# Mutating a minibinder against a Vulcanisaeta GTPase

The target was a GTPase from an unclassified Vulcanisaeta.

Target sequence: MSRVSQAEAWRRVRNVLEMSDLVLEVIDSRDPVETRNKRVEELLGKLGKPLIIVINKADLVPIDVLKEWKEYIGREYPTVFISAKNRLGTRKLIVSIKQHAPRLPVRVSVVGYPNVGKSTIINYLRVGTWLRQAQCLVGPSASRSSRLSSGSSS

Starting binder: MYSLEDDNLTYDQRAEVFNREFGISKEQIAEVADDDRGIKYLFERARKYVESGQSKEKLKAYVKLMIN

Folding the sequences together gives this model.
């Protein structure tokens, strides 16, 4: 059982997202359906927050499969491929953030299930003239919100 | 002239090989791999494509997909 109620956990998520200028939802290219969080996506729509879908680990999936996912998801949201581990697609991600940001410098929240690579992406994003903040958000959908963390241990 | 088989190339030298061997522009390379780590990985992926007999067009398609 979680140490916080489901409603309290979602309230915390909402508060963080409200302070964000733009949100990155990181999903795993090998498991895009299971690593998407439609509840978070619905909440972002209600808050009017820009969302970019980041399909991570793109080096692990055949090109034809990636293309199908981009066409499918890209109908709903701006979508970028990245391999954060191998430093592929990182410039395209930065360009996409700047393109969809309502203001610069931008505050970015990074959401996604455990092990999708959120921490690697956050470490890649550098604070500077265009990026004011990048922070990791652990969603309540897992019911394991005992502490806020990127889950990095390597 | 530099090739996929050379190991100790700079970023710019690797980008030149991609342009000459695969028809991938410097701008496209910069969009997908803008540092040494990224372009080295892409270089290794290109070697695997060639070694396995896969078409050079598949690497070009992969780069285009990543940068859209």
């Amino acid at each position: 059982m979680s140490r916080v109620s489901q409603a309290e956990a979602w309230r915390r998520v909402r508060n963080v997202l409200e302070m964000s200028d733009l949100v990155l939802e990181v999903i795993d290219s090998r498991d895009p359906v299971e690593t998407r969080n439609k509840r978070v996506e619905e909440l972002l729509g209600k808050l009017g927050k820009p969302l970019i879908i980041v399909i991570n680990k793109a080096d692990l999936v055949p090109i034809d499969v990636l293309k199908e996912w981009k066409e499918y998801i890209g109908r709903e949201y701006p979508t970028v491929f990245i391999s954060a581990k191998n430093r592929l697609g990182t410039r395209k991600l930065i360009v996409s953030i700047k393109q969809h940001a309502p203001r610069l410098p931008v505050r970015v929240s990074v959401v996604g299930y455990p092990n999708v690579g959120k921490s690697t992406i956050i470490n890649y994003l550098r604070v500077g003239t265009w990026l004011r903040q990048a922070q990791c958000l652990v969603g309540p959908s897992a019911s394991r919100s005992s502490r806020l963390s990127s889950g990095s241990s390597s | 002239m530099y090739s996929l088989e050379d190991d100790n190339l700079t970023y710019d030298q690797r980008a030149e090989v991609f342009n000459r061997e695969f028809g991938i522009s410097k701008e496209q390379i910069a969009e997908v791999a803008d540092d040494d780590r990224g372009i080295k990985y892409l270089f290794e992926r290109a070697r695997k494509y060639v070694e396995s007999g896969q078409s050079k067009e598949k690497l070009k398609a992969y780069v285009k997909l990543m940068i859209n």

All structures and binding effects described here were computed, not measured.

## 1. Ala61→Glu and Tyr62→Phe

In binder helix 4, Ala61 had no steady contact, while Tyr62 rested against target Ile63. With these mutations adopted, the target was predicted to be held far more tightly, and the variant became the current lead.

Phe62 settled among target Ala58, Asp59, Leu66 and Leu88. Glu61 formed a salt bridge with target Lys67, despite lying near the like-charged Asp64, which paired with binder Lys58. Shedding the hydroxyl may have eased burial of the ring while the charges secured the helix, but neither mutation was tested alone.

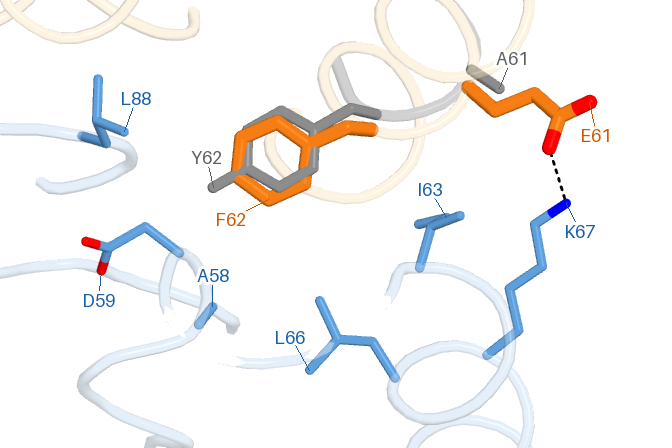
Tyr62→Phe and Ala61→Glu, with old side chains gray, new ones orange, and target Ala58, Asp59, Ile63, Leu66, Lys67 and Leu88 blue. Throughout, dashed lines are the polar contacts of just the one model drawn; the description keeps to bonds found in a majority of the models.

## 2. Glu61→Ala and Ile67→Gly

Binder Glu61 paired with target Lys67, and binder Ile67 grazed target Lys92. When both mutations were tried, modelled binding dropped.

Ala61 only brushed target Ile63, and Gly67 remained marginal. The salt bridges from binder positions 58 and 61 disappeared. Lost charge pairing could explain the decline, as could glycine loosening helix 4.

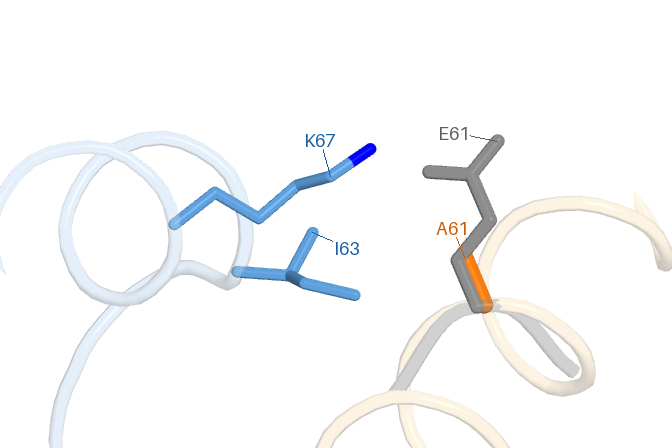
Glu61→Ala beside target Ile63 and Lys67.

## 3. Val32→Ala, Glu61→Lys and Phe62→Leu

Val32, in binder helix 2, shared a backbone hydrogen bond with target Gly89; Glu61 engaged target Lys67, and Phe62 the patch around target Leu66. As a result of these mutations, predicted affinity decreased sharply.

No reliable bound arrangement emerged. Placing lysine opposite target Lys67 plausibly turned attraction into repulsion, although the other mutations may have contributed.

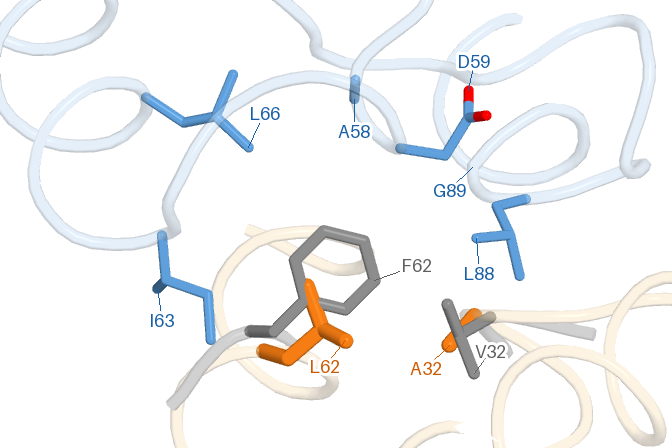
Phe62→Leu and Val32→Ala with target Ala58, Leu66, Leu88 and Gly89.

## 4. Arg45→Lys and Ile67→Val

Arg45, in binder helix 3, lay against target Asp59 and hydrogen-bonded to its backbone; Ile67 scarcely reached target Lys92. The variant was expected to lose affinity and was set aside.

Lys45 kept the hydrogen bond but not the packing, and Val67 stayed peripheral. These small differences did not clearly explain the loss; valine's poor fit to helices was one possibility.

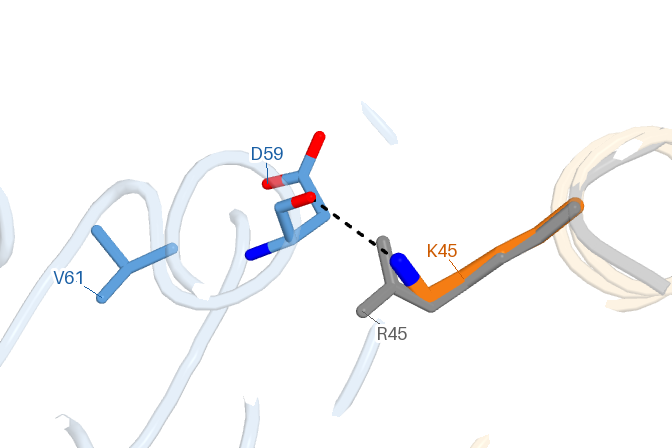
Arg45→Lys beside target Asp59 and Val61.

## 5. Ala30→Glu and Lys58→Arg

Binder Ala30 skimmed target Arg91, and Lys58 formed a salt bridge with target Asp64. Relative to the current lead, the variant was predicted to bind about the same, and it was not kept.

Glu30 gained no firm contact. Arg58 preserved the bridge but lay near the positive target Lys67. Apparently, neither mutation added a useful interaction.

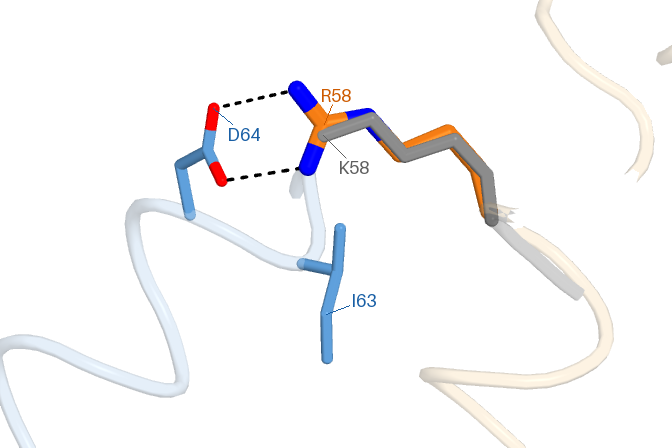
Lys58→Arg beside target Ile63 and Asp64.

## 6. Asp35→Asn, Met66→Ile and Asn68→Phe

Binder loop residue Asp35 paired with target Arg87. Met66 nestled against target Ala58, Phe81, Ile82 and Leu88, and the backbone of Asn68 bonded to target Lys70. Were these mutations adopted, the model indicated, the target would be held far more weakly.

The binder could not be placed with confidence. Neutralizing a salt-bridge partner and replacing flexible methionine with a branched residue were both plausible causes.

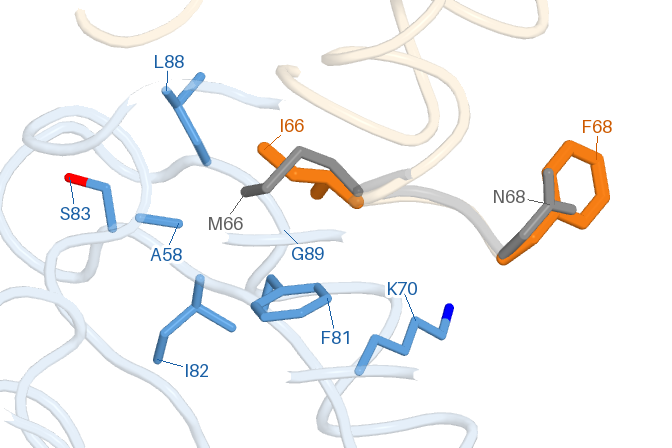
Met66→Ile and Asn68→Phe with target Lys70, Phe81, Ile82 and Leu88.

## 7. Val32→Asp and Phe62→Lys

Binder Val32 bonded to target Gly89 through its backbone, and Phe62 covered a patch including target Leu66 and Leu88. With this pair tried, computed binding dropped steeply.

The resulting pose was too uncertain to interpret. Both mutations put charges where nonpolar groups had approached the target, and stripping water from them would probably have been costly.

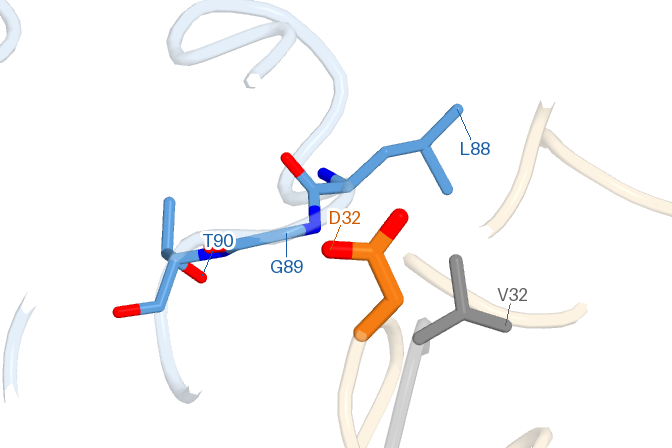
Val32→Asp, overlaid on the current lead's pose, with target Leu88, Gly89 and Thr90.

## 8. Arg45→Lys and Lys64→Glu

Binder Arg45 contacted target Asp59, whereas Lys64, in helix 4, had no steady partner. As a result of the mutations, predicted affinity increased, and this variant became the current lead.

Lys45 again kept the backbone hydrogen bond, Glu64 made no lasting contact, and binder Asp34 gained packing against target Thr90. The contacts offered little explanation. Since variant 4 shared Arg45→Lys, the difference presumably lay in the accompanying mutations, perhaps through overall charge or helix stability.

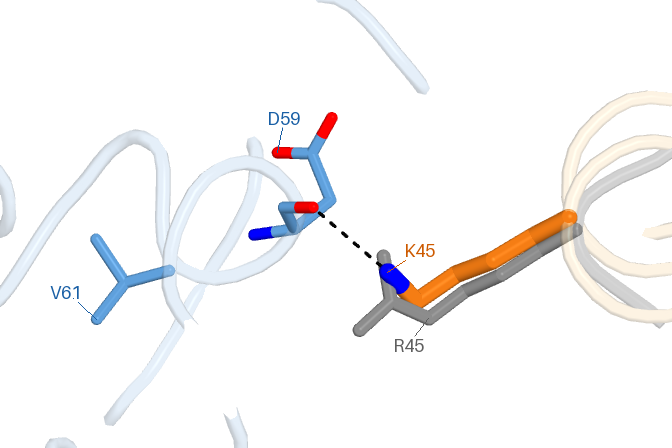
Arg45→Lys with target Asp59 and Val61.

## 9. Leu65→Ala and Met66→Leu

Binder Leu65 spanned target Ile63, Leu66, Lys70 and Phe81, while Met66 touched target Phe81, Ile82 and Leu88. The variant was expected to lose much of its affinity.

No dependable complex was obtained. Alanine probably left nonpolar surface uncovered, and leucine may have fitted poorly in methionine's place; the effects could not be separated.

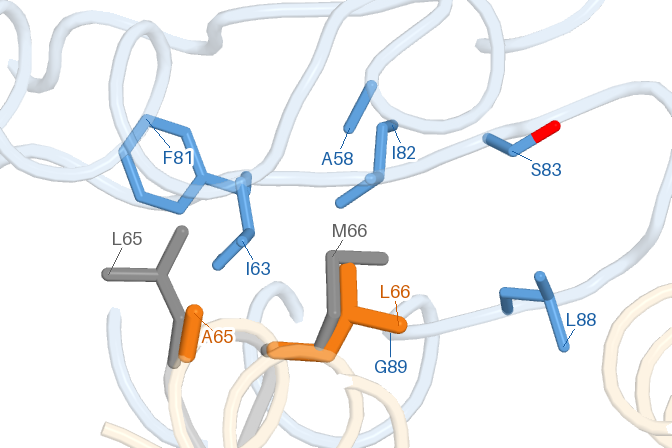
Met66→Leu and Leu65→Ala with target Ile63, Phe81, Ile82 and Leu88.

## 10. Glu31→Gln, Asp34→Ser and Tyr41→Ser

Binder Glu31 grazed target Arg91, and loop residue Asp34 hydrogen-bonded with target Arg87, Thr90 and Arg91. Tyr41, in helix 3, bonded to target Asp59 and lay against target Asn86 and Leu88. Relative to the current lead, the variant was predicted to bind better, and all three mutations were carried forward.

Gln31 remained marginal, Ser34 lost steady contact, and Ser41 bonded to the backbone of target Asn86. Binder Arg37 gained a bond to the backbone of target Lys85, while Leu42 met target Leu88, which binder Phe62 released. Smaller side chains may have let helix 3 settle against this target loop, though no single mutation could be credited.

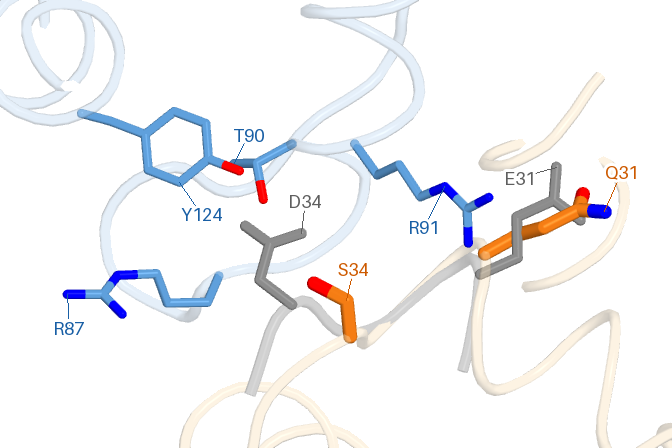
Asp34→Ser and Glu31→Gln with target Arg87, Thr90, Arg91 and Tyr124.

## 11. Leu42→Ile, Phe62→Trp and Leu65→Trp

Binder Leu42 touched target Leu88, Phe62 met target Ala58, Asp59 and Leu66, and Leu65 stretched from target Ile63 to Phe81. With these mutations in place, the target was predicted to be held far more weakly.

Ile42 and Trp65 kept their predecessors' partners, but Trp62 exchanged target Ala58 and Leu66 for Leu88. The binder also lost the Ser41 hydrogen bond and Lys58 salt bridge, suggesting that the bulky rings had displaced it.

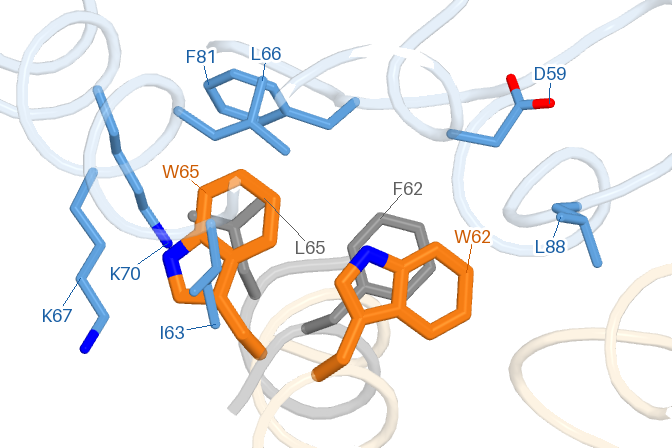
Leu65→Trp and Phe62→Trp with target Asp59, Ile63, Leu66, Phe81 and Leu88.

## 12. Arg37→Leu and Phe62→Met

Binder Arg37 bonded to the backbone of target Lys85 and lay against the like-charged target Arg87; Phe62 sat by target Ala58, Asp59 and Leu66. When the pair was tried, modelled binding held roughly steady, and the current lead stayed.

Leu37 still touched target Arg87, while Met62 merely brushed target Ile63. Relief of charge repulsion may have offset the lost contacts, or both mutations may simply have been tolerated.

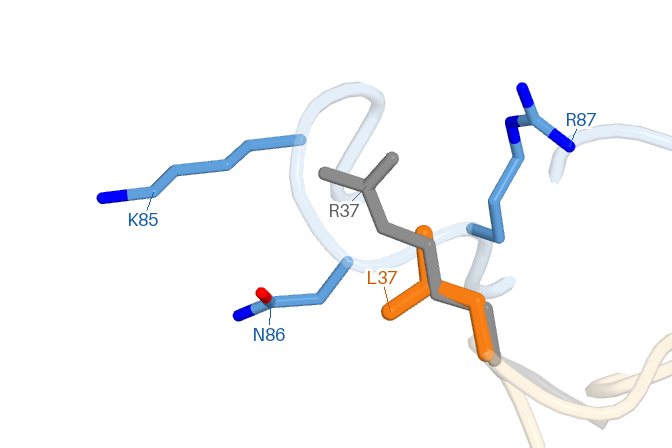
Arg37→Leu beside target Lys85, Asn86 and Arg87.

## 13. Ser41→Val and Phe62→Ile

Binder Ser41 bonded to the backbone of target Asn86, and Phe62 occupied the patch beside target Leu66. As a result of these mutations, computed affinity decreased greatly.

Val41 touched target Asn86 and Leu88 without that bond, although binder Gly38 gained one to Asn86. Ile62 reached only target Ile63. Losing the hydroxyl probably hurt, or isoleucine's early branch fitted poorly where the flat ring had been.

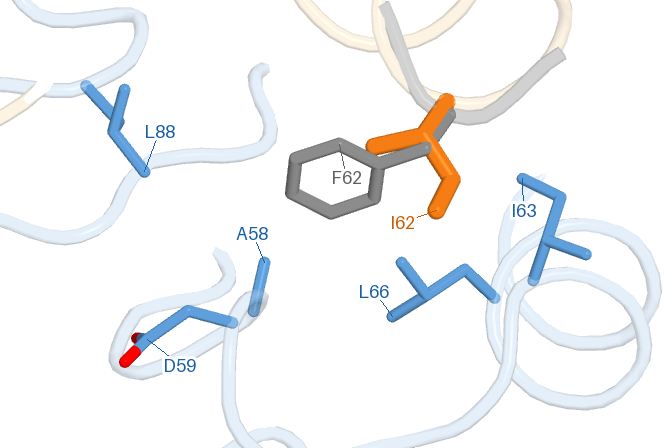
Phe62→Ile with target Ala58, Asp59, Ile63, Leu66 and Leu88.

## 14. Leu65→Met and Ile67→Asp

Binder Leu65 contacted target Ile63, Leu66, Lys67, Lys70 and Phe81; Ile67 hardly reached target Lys92. The variant was expected to lose affinity.

Met65 kept the same partners, and Asp67 gained a backbone hydrogen bond to target Lys92, so the contacts did not explain the result. Aspartate, like glycine and valine before it, may have supported helix 4 less well than isoleucine.

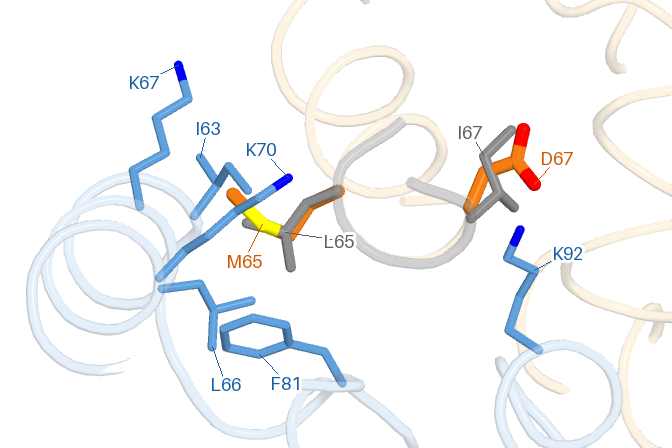
Leu65→Met and Ile67→Asp with target Leu66, Lys70, Phe81 and Lys92.

## 15. Val32→Asp, Asp35→Trp and Glu61→Trp

Binder Val32 bonded to target Gly89, while Asp35 and Glu61 paired with target Arg87 and Lys67, respectively. Relative to the current lead, the variant was predicted to bind far worse.

Its position on the target was unresolved. Tryptophan could preserve neither salt bridge, a likely penalty alongside the new charge at binder position 32.

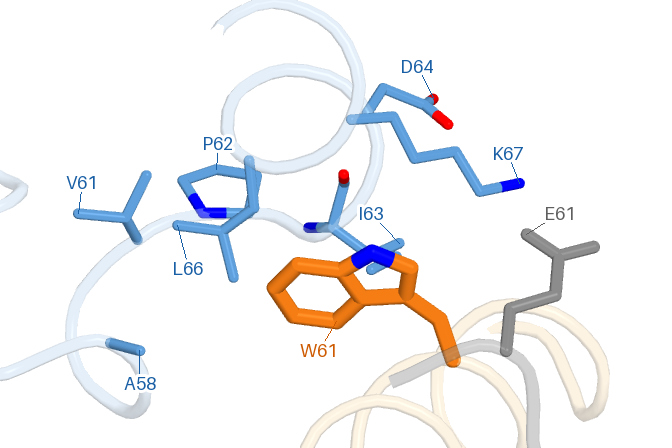
Glu61→Trp, overlaid on the current lead's pose, with target Ile63, Asp64 and Lys67.

## 16. Val32→Met, Gly38→Tyr and Met66→Tyr

Binder Val32 adjoined target Gly89, Gly38 skirted target Asn86 through Leu88, and Met66 lay among target Ala58, Phe81, Ile82 and Leu88. Were these mutations adopted, the target was expected to be held far more weakly.

The model found no convincing fit. Each mutation enlarged a residue near the target, making crowding a reasonable inference.

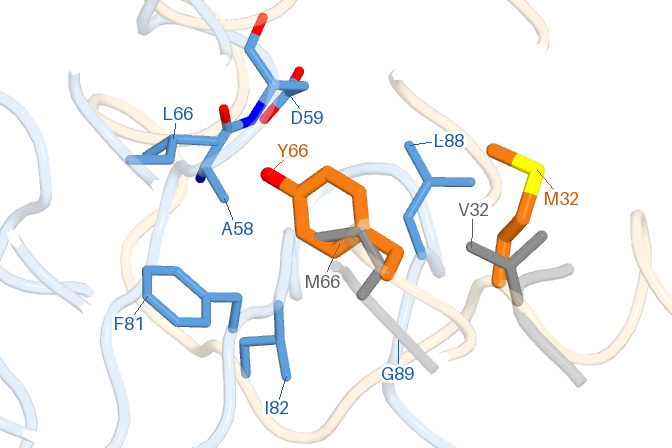
Met66→Tyr and Val32→Met, overlaid on the current lead's pose, with target Phe81, Ile82, Leu88 and Gly89.

## The final design and the target's preferences

Variant 10 was the best overall, predicted to bind far better than the start through a confidently modelled interface. It carried Glu31→Gln, Asp34→Ser, Tyr41→Ser, Arg45→Lys, Ala61→Glu, Tyr62→Phe and Lys64→Glu.

Final binder: MYSLEDDNLTYDQRAEVFNREFGISKEQIAQVASDDRGIKSLFEKARKYVESGQSKEKLKEFVELMIN

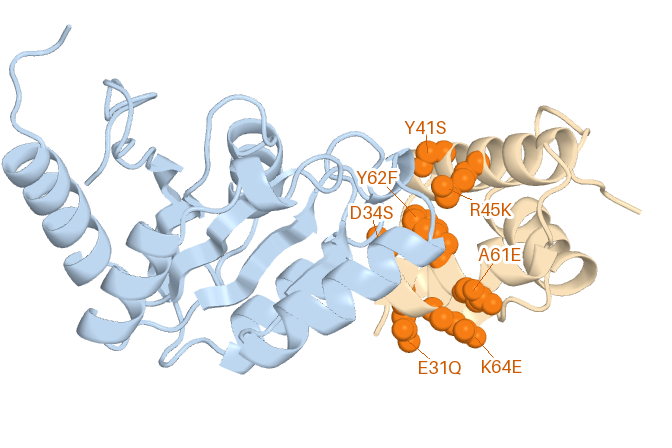
The final complex, with the target pale blue, the binder pale orange and mutated side chains as orange spheres.

The predictions favored a nonpolar face on binder helix 4, with Phe62, Leu65 and Met66 covering target Ala58, Leu66, Phe81 and their neighbors, and Leu42 adjoining from helix 3. Around it, they favored complementary charges: binder Asp35, Lys58 and Glu61 opposite target Arg87, Asp64 and Lys67. Hydrogen bonds to the target's backbone completed the interface, from the binder's small polar Ser41, its longer Arg37 and Lys45, and the main chain of Val32.

Disfavored variants crowded binder positions 38, 62, 65 or 66, shortened Leu65, put charges at 32 or 62, removed salt bridges, or replaced Ile67 with poorer helix formers. Because mutations always came in groups, each of these preferences remained an inference.